# Designing a nanobody against a DUF4911 domain-containing protein

The target is a DUF4911 domain-containing protein from Bdellovibrionota.

Target sequence: MSATDYKTQLWHLVLRAPKEESAFIYFQLESNEGLAFYSTLDSSLNAEYRDIELHSPISLKPEVEQFLSYLESKISLERIVDEVIEDTAHIKGHQN

Starting nanobody, numbered sequentially along its chain: QVQLQESGGGLVQAGGSLRLSCAASGRTSSIALMGWFRQAPGKEREFVAAVSSSGSKTYNADSVKGRFTISRDNAKNTVSLQMNSLKPEDTAVYYCAALISGSSGGERSAYWGQGTQVTVSS

In silico complex, binder last:
């Protein structure tokens, strides 16, 4: 077995929150650099909510769960997508 | 771009108070949220408090609720953190942070100050 036989699995989440809470979510994501790649989905830009898409290596699931639990204690938050996918080399919304 | 400058740190006795200030300059009209994080030696950076651009929404970490009050003066692009009933556990470098809204989507960039030391002696 070679190292190239492994695939990196990603936790794919879409979080829905009231639009006024989205700045707080981004604030927390920026302070926890490396937990996830994230972006706001275009389909929610004119809504009273924001859908924030996250992709995180599955190896960070415990850290991401702690982060999500913290957010849920502070704001209204819904996980409208919660799935594990295979890393396909590029993740939408790559953050620099 | 946005630059942030903290002030107001220092040495204080347990039970005392301090008021930190953070002034923002540059392209400040896009700031969506401002707030404070802190980092003690050997510990990870911890969220303290934040306030929205309108001033209508505030957030506080559980560890400081009831003791710290964040406020924002939009005319001066300044955020302040009133810290009361200080404990030795509050000793840390306090960093001001600002989140800039993107025009087409979510908030994209955080800017950080250089930090101000708060030391609470027992």
């Amino acid at each position: 077995m070679s190292a190239t036989d492994y695939k990196t699995q990603l936790w794919h989440l879409v979080l829905r929150a009231p639009k006024e809470e989205s700045a707080f979510i981004y604030f927390q994501l920026e302070s926890n650099e490396g937990l996830a790649f994230y972006s706001t989905l275009d389909s929610s830009l004119n809504a009273e909510y924001r859908d924030i898409e996250l992709h995180s290596p599955i190896s960070l699931k415990p850290e991401v769960e702690q982060f999500l639990s913290y957010l849920e204690s502070k704001i209204s938050l819904e996980r409208i997508v919660d799935e594990v996918i295979e890393d396909t080399a590029h993740i939408k919304g790559h953050q620099n | 771009q946005v630059q942030l400058q903290e002030s107001g740190g220092g040495l204080v006795q347990a039970g005392g108070s301090l008021r930190l200030s953070c002034a923002a300059s540059g392209r400040t009209s896009s700031i969506a949220l401002m707030g404070w994080f802190r980092q003690a030696p050997g510990k990870e950076r911890e969220f303290v408090a934040a306030v929205s651009s309108s001033g209508s929404k505030t957030y506080n970490a559980d560890s400081v609720k009831g003791r710290f009050t964040i406020s924002r003066d939009n005319a001066k692009n300044t955020v302040s953190l009133q810290m009361n009933s200080l404990k030795p556990e509050d000793t840390a470098v306090y960093y001001c942070a600002a989140l800039i809204s993107g025009s087409s989507g979510g908030e994209r960039s955080a800017y950080w100050g250089q930090g101000t030391q708060v030391t609470v002696s027992s």

All structures and outcomes here are computed rather than measured, with each effect judged at the predicted binding interface.

## Mutant 1: K57E, Y59D and A110L

If K57E, Y59D and A110L are made together, the nanobody is predicted to bind the target worse. In the baseline, the best design so far, Lys57 of CDR2 forms a salt bridge with target Glu21. Nearby, the nanobody's Tyr59 hydrogen-bonds to the same glutamate and packs against target Phe24 and Ile75, while Ala110 of CDR3 rests on target Glu30.

The mutant has no reliable pose, so its contacts are unknown. Two new carboxylates near Glu21 could turn attraction into repulsion, although no single change can be blamed. The starting design remains the baseline.

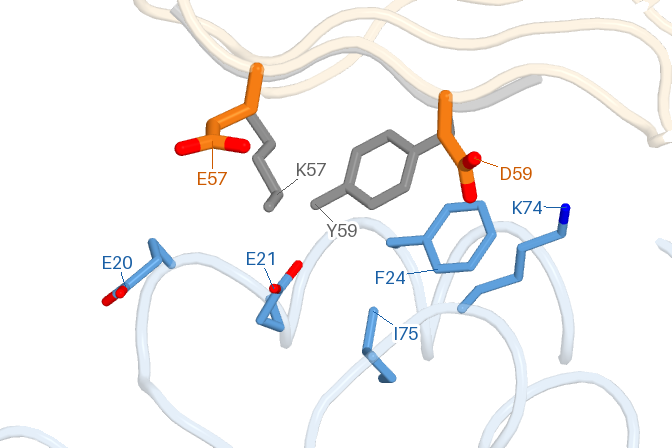
Y59D and K57E are laid onto the baseline pose near target Glu21, Phe24 and Ile75, with old side chains in gray, new ones in orange and target residues in blue. Only one of the repeated predictions is pictured each time, with dashes for its possible hydrogen bonds; some don't hold up in repeat predictions, and the text doesn't count them.

## Mutant 2: E107L

E107L seems, in the prediction, to diminish affinity. Glu107 lies in CDR3 and has no consistent contact with the target, yet with leucine here the complex cannot be modelled confidently. The contacts do not explain the loss, and the glutamate is kept.

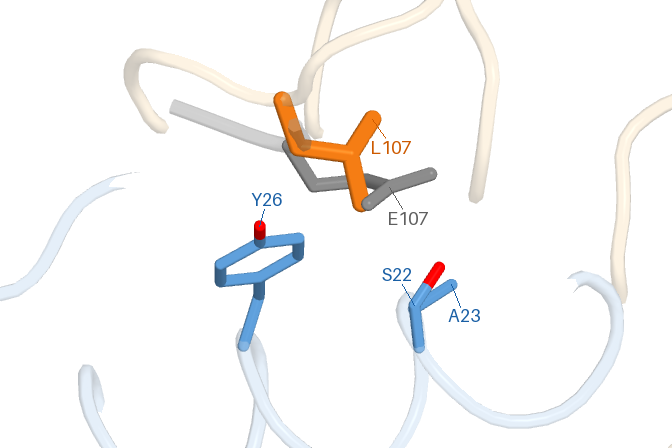
E107L is shown with target Ser22, Ala23 and Tyr26.

## Mutant 3: G35M

The predicted effect of G35M on binding is negative. Gly35 of CDR1 only grazes target Phe27, a helix residue whose ring is surrounded by the nanobody's Leu33, Phe37, Phe47, Ala50, Ala97 and Leu99. With methionine, no dependable pose emerges. Glycine has no side chain and probably leaves room for the ring, which methionine would take away. The baseline stands.

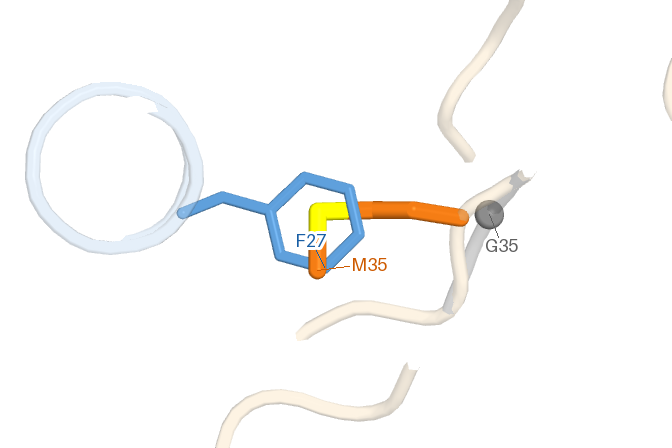
G35M is superimposed on the baseline pose beside target Phe27.

## Mutant 4: L33V, G35I and S104L

With L33V, G35I and S104L, modelled binding goes down. In the baseline, Leu33 of CDR1 lies against target Ala23 and Phe27, Gly35 skims Phe27, and Ser104 of CDR3 brushes target Leu45. The mutant's position on the target is uncertain. Valine may be too short to cover what leucine covers, and isoleucine may crowd the ring, but these effects cannot be separated here. All three changes are dropped.

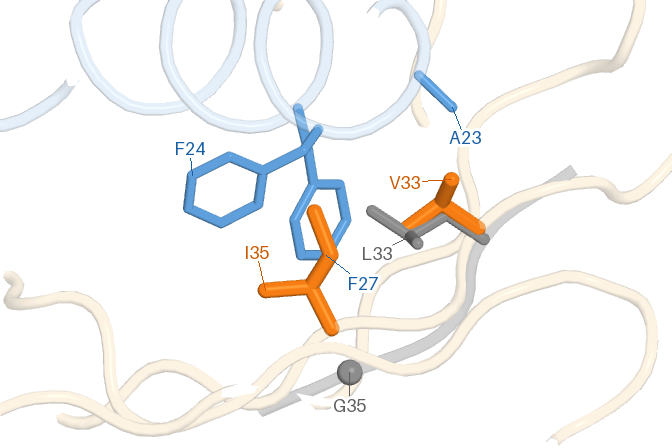
L33V and G35I are laid onto the baseline pose with target Ala23, Phe24 and Phe27.

## Mutant 5: G35L

If G35L is introduced, the computed verdict for binding is impairment. The faint contact between Gly35 and target Phe27 gives way to a complex with no settled arrangement. Leucine usually packs well against an aromatic ring, but only where there is room for both. As with methionine, lack of space is the likely problem, and glycine stays.

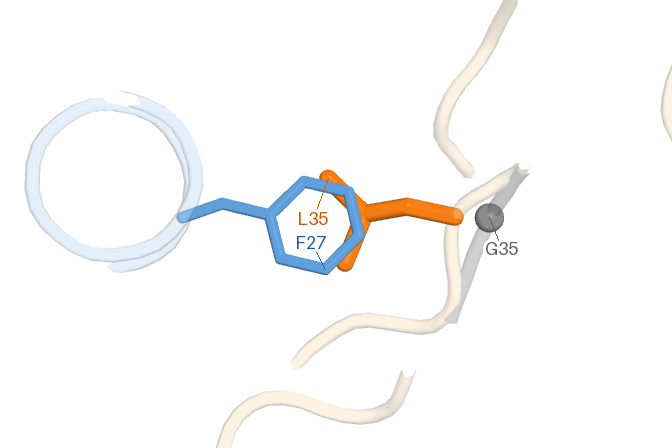
G35L is overlaid on the baseline pose next to target Phe27.

## Mutant 6: Y59D, E107D and R108E

If Y59D, E107D and R108E are made, the nanobody is expected to bind less well. The first change removes the tyrosine that reaches target Glu21, Phe24 and Ile75. The second shortens a CDR3 residue with no regular partner, and the third reverses the charge of Arg108, which lightly touches target Glu30.

No trustworthy pose results. Added negative charge plausibly suits this acidic surface poorly. Y59D also appears in mutant 1, which makes it a suspect, but it is not isolated in either case. The baseline is unchanged.

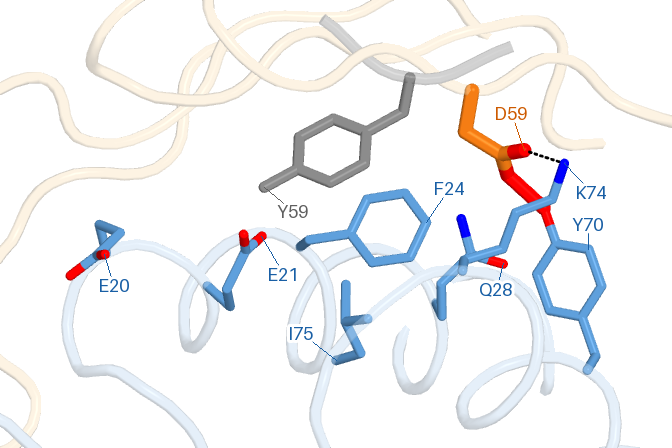
Y59D is shown with target residues including Glu21, Phe24, Lys74 and Ile75.

## Mutant 7: G35I

G35I appears to diminish predicted affinity. A β-branched side chain replaces the glycine at the edge of target Phe27, and the model no longer places the nanobody with confidence. This change alone could therefore account for the result of mutant 4. Methionine, leucine and isoleucine differ in shape but all fare worse, suggesting that bulk itself is the difficulty. Gly35 is retained.

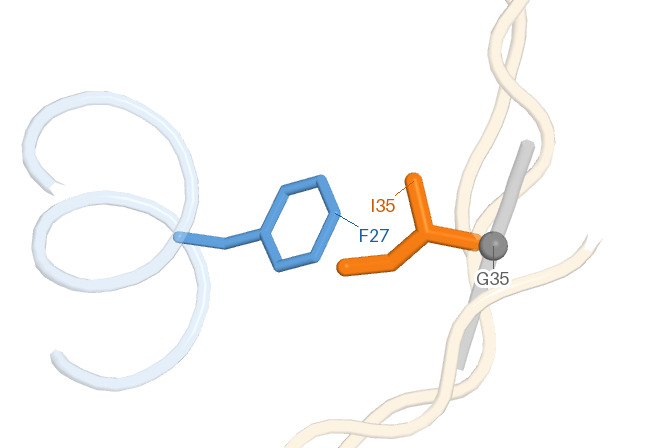
G35I is shown beside target Phe27.

## Mutant 8: A97Y

The computed effect of A97Y on binding is negative. Ala97, at the base of CDR3, sets its methyl group against target Phe27. Tyrosine could in principle offer aromatic stacking, but the mutant yields no convincing pose. The likely reason is that a second ring does not fit where a methyl group already reaches the target. Alanine stays.

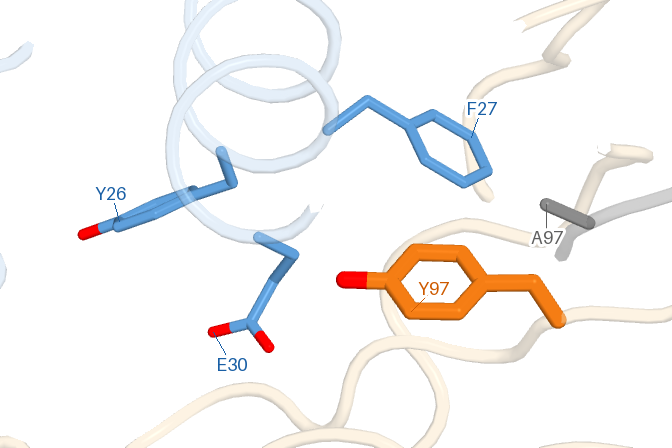
A97Y is shown with target Tyr26, Phe27 and Glu30.

## Mutant 9: R108K

With R108K, predicted binding stays put. Arg108 of CDR3 makes only a glancing contact with target Glu30, whereas lysine packs against target Tyr26. Both side chains are long and positively charged, and the exchange apparently trades one modest contact for another. The change is not carried forward.

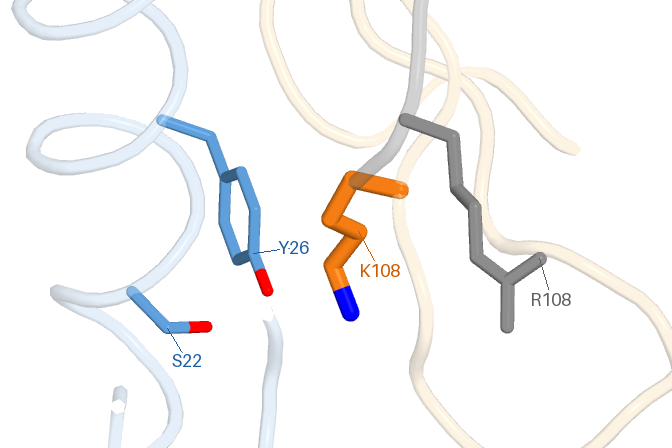
R108K is shown with target Ser22 and Tyr26.

## Mutant 10: A97F, S104V and A110N

If A97F, S104V and A110N are introduced, the modelled verdict is impaired binding. In the baseline, these CDR3 positions meet target Phe27, Leu45 (only lightly) and Glu30, respectively. The mutant cannot be placed reliably. Phenylalanine at 97 may crowd Phe27, as proposed for tyrosine, although the other two changes could also contribute. None is adopted.

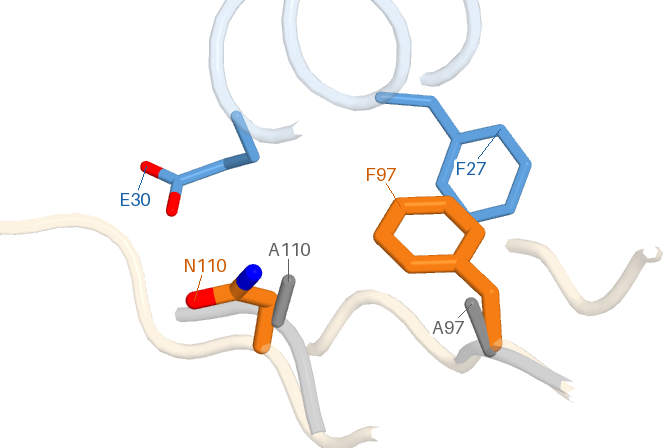
A110N and A97F are laid onto the baseline pose with target Phe27 and Glu30.

## Mutant 11: L33F, S104L and G106Q

If L33F, S104L and G106Q are made, the nanobody is predicted to bind more weakly. Leu33 fits against target Ala23 and Phe27, while Ser104 and Gly106 of CDR3 just reach target Leu45 and Thr40, respectively. The mutant's pose is too uncertain to read new contacts from. A rigid ring at 33 may fit poorly against the helix, but the two loop changes are also possible causes. The baseline is kept.

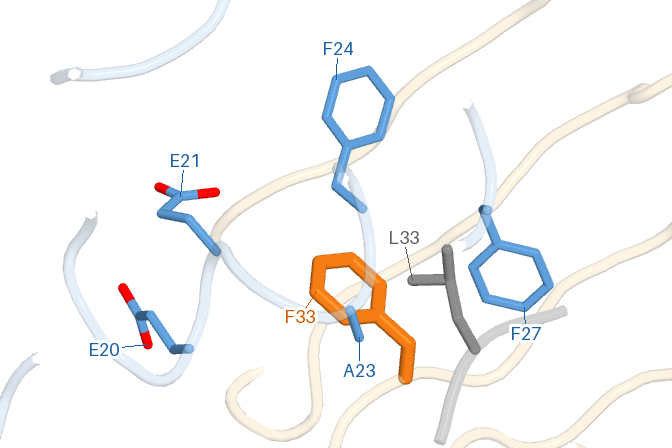
L33F is shown with target residues including Ala23, Phe24 and Phe27.

## Mutant 12: G106K

G106K seems to leave predicted affinity intact. Gly106 has only a marginal contact with Thr40, on a target strand. Lysine extends to a short helical stretch, where it packs against target Asp42 and Leu45 and forms a salt bridge with the aspartate.

A new salt bridge need not bring a net gain. Its benefit may be offset by the cost of stripping water from the charges and ordering a flexible side chain. The change is set aside.

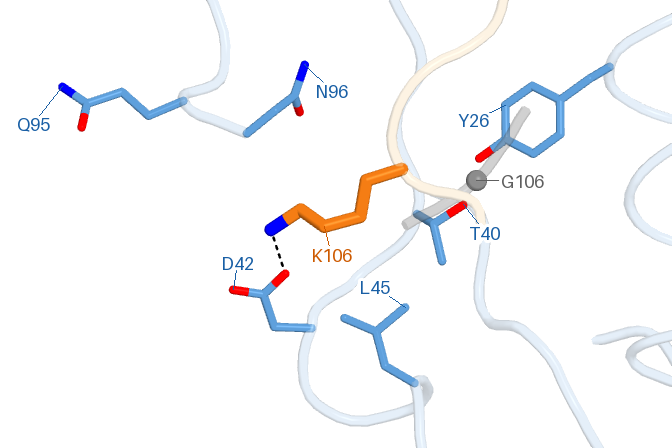
G106K is shown with target residues including Thr40, Asp42 and Leu45.

## Mutant 13: A110K

The modelled effect of A110K on binding is neutral. Ala110 packs against target Glu30, so a lysine might be expected to pair with that acid. Instead it makes no lasting contact with the target. Losing the alanine contact costs little, which suggests that the methyl group contributes little in the first place. The starting design is still the baseline.

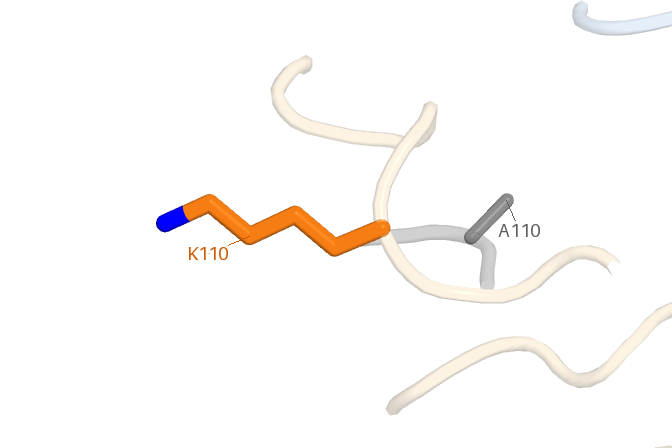
A110K is shown with the baseline nanobody laid onto the mutant's pose, with no target residue close enough to be drawn.

## Mutant 14: A110L

With A110L, predicted binding goes up. Where alanine reaches only target Glu30, leucine packs against Phe27, Glu30 and Ser31, spanning a turn of the target helix. Its branched, nonpolar side chain probably covers surface that alanine is too short to reach and that lysine does not settle on.

The same change is present in mutant 1, so the loss there most likely comes from one or both of the acidic CDR2 changes. The A110L mutant becomes the baseline.

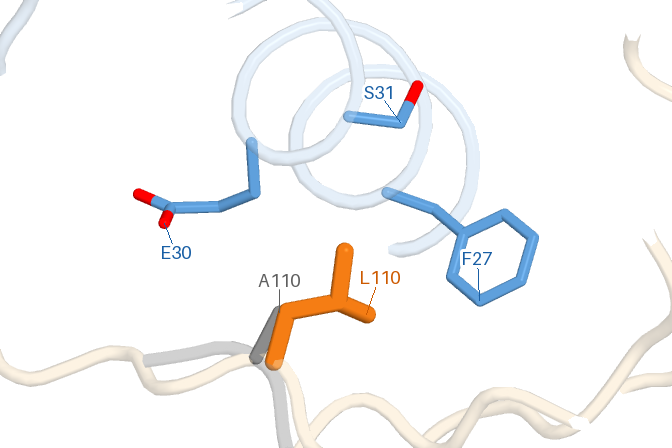
A110L is shown with target Phe27, Glu30 and Ser31.

## Mutant 15: L33M

If L33M is introduced, the predicted verdict for binding is improvement. In the current baseline, Leu33 packs against target Ala23, Phe24 and Phe27, and methionine has the same partners. The contacts alone therefore do not explain the gain. An unbranched, flexible side chain may fit this patch more closely. That would be consistent with the results for valine and phenylalanine, although both appear only alongside other changes. L33M joins A110L in the baseline.

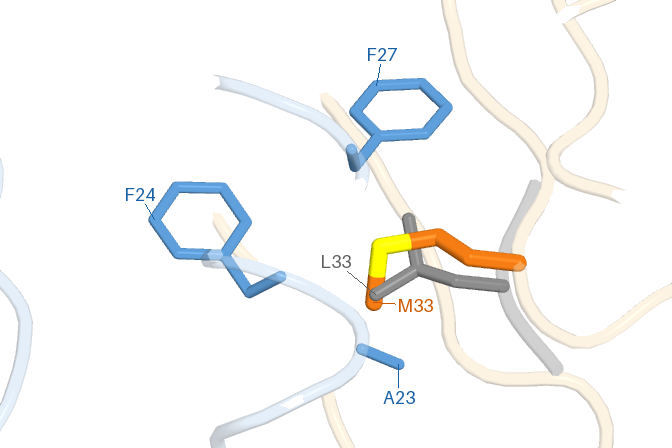
L33M is shown with target Ala23, Phe24 and Phe27.

## Mutant 16: I100V, G106R and R108H

If I100V, G106R and R108H are made, the nanobody is predicted to bind better. All three lie in CDR3. Position 100 has no persistent target contact as either isoleucine or valine. Gly106 has none in this baseline either, but arginine forms a salt bridge with target Asp42 and packs against Leu45. Arg108, which by now hydrogen-bonds to target Tyr26 and Thr40, gives up those bonds on becoming histidine while keeping its packing against Tyr26.

It is tempting to credit the salt bridge, but lysine at 106 makes a similar one in mutant 12 with no clear benefit. The gain can be assigned only to the set, and all three changes enter the baseline.

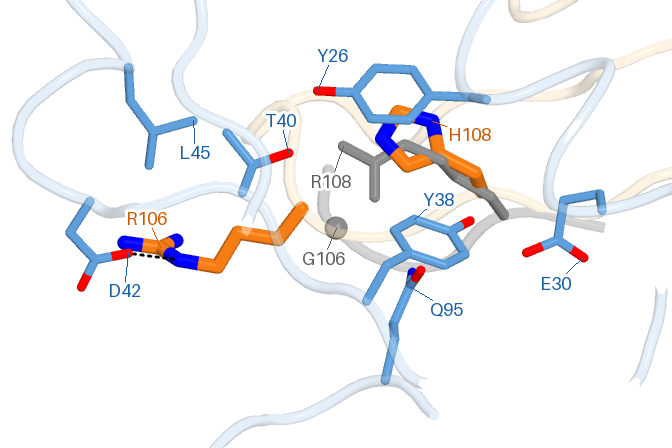
R108H and G106R are shown with target residues including Tyr26, Thr40, Asp42 and Leu45.

## Mutant 17: S52T

S52T appears to leave modelled affinity intact. Ser52 of CDR2 has no stable contact with the target, and threonine only brushes target Glu20. An extra methyl group at the rim of the interface probably buries too little surface to matter. The baseline keeps its serine.

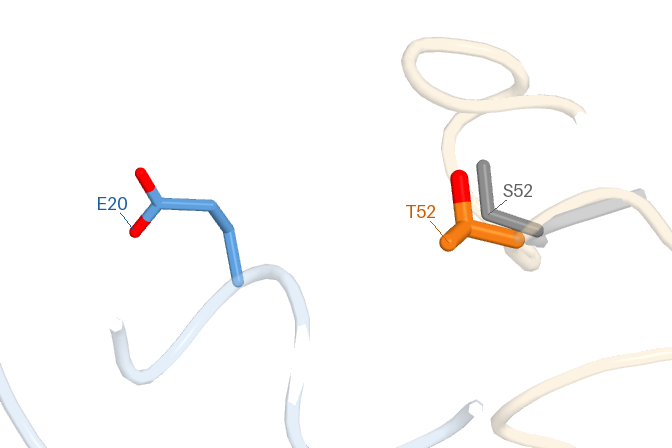
S52T is shown beside target Glu20.

## The final design

The best design is mutant 16, which carries L33M, I100V, G106R, R108H and A110L. It is predicted to bind far better than the starting nanobody, although confidence in its modelled interface is only moderate.

Final sequence: QVQLQESGGGLVQAGGSLRLSCAASGRTSSIAMMGWFRQAPGKEREFVAAVSSSGSKTYNADSVKGRFTISRDNAKNTVSLQMNSLKPEDTAVYYCAALVSGSSGREHSLYWGQGTQVTVSS

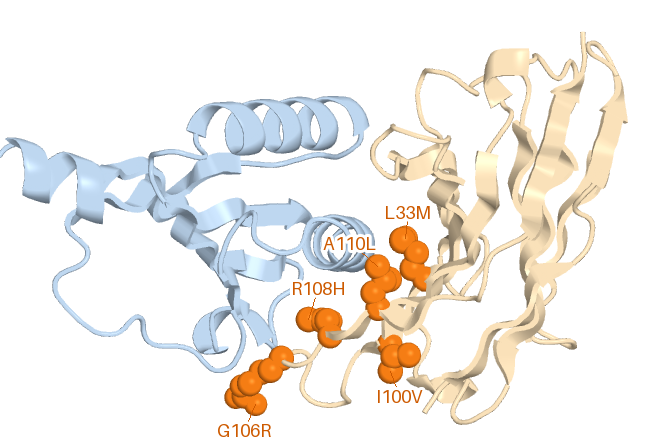
The whole final complex is shown with the target in pale blue, the nanobody in pale orange and the side chains that differ from the start as orange spheres.

## What this target wants from a binder

The predictions favor a close-fitting, nonpolar pocket around target Phe27. The nanobody builds it from Met33, Ala50, Ala97, Leu99 and Leu110, together with the framework residues Phe37 and Phe47. Flexible methionine at 33 and leucine at 110 each improve predicted binding as single changes, whereas glycine at 35 and alanine at 97 are best left small. The nanobody's Tyr59 extends the packing to target Phe24 and Ile75, and its Trp112 to target Ser31.

Around this core, the models favor complementary charges, with the nanobody's Lys57 paired with target Glu21 and its Asp62 with target Lys74, which also takes a backbone hydrogen bond involving the nanobody's Asn60. In CDR3, Arg106 meets target Asp42 and Leu45, and His108 rests on target Tyr26, although these two are supported only as part of a set with Val100.

The predictions argue against bulky side chains at 35 and 97, against leucine in place of Glu107 and, less directly, against acidic residues at 57 and 59. On this target, they reward a better fit around Phe27 more clearly than an added salt bridge at the rim.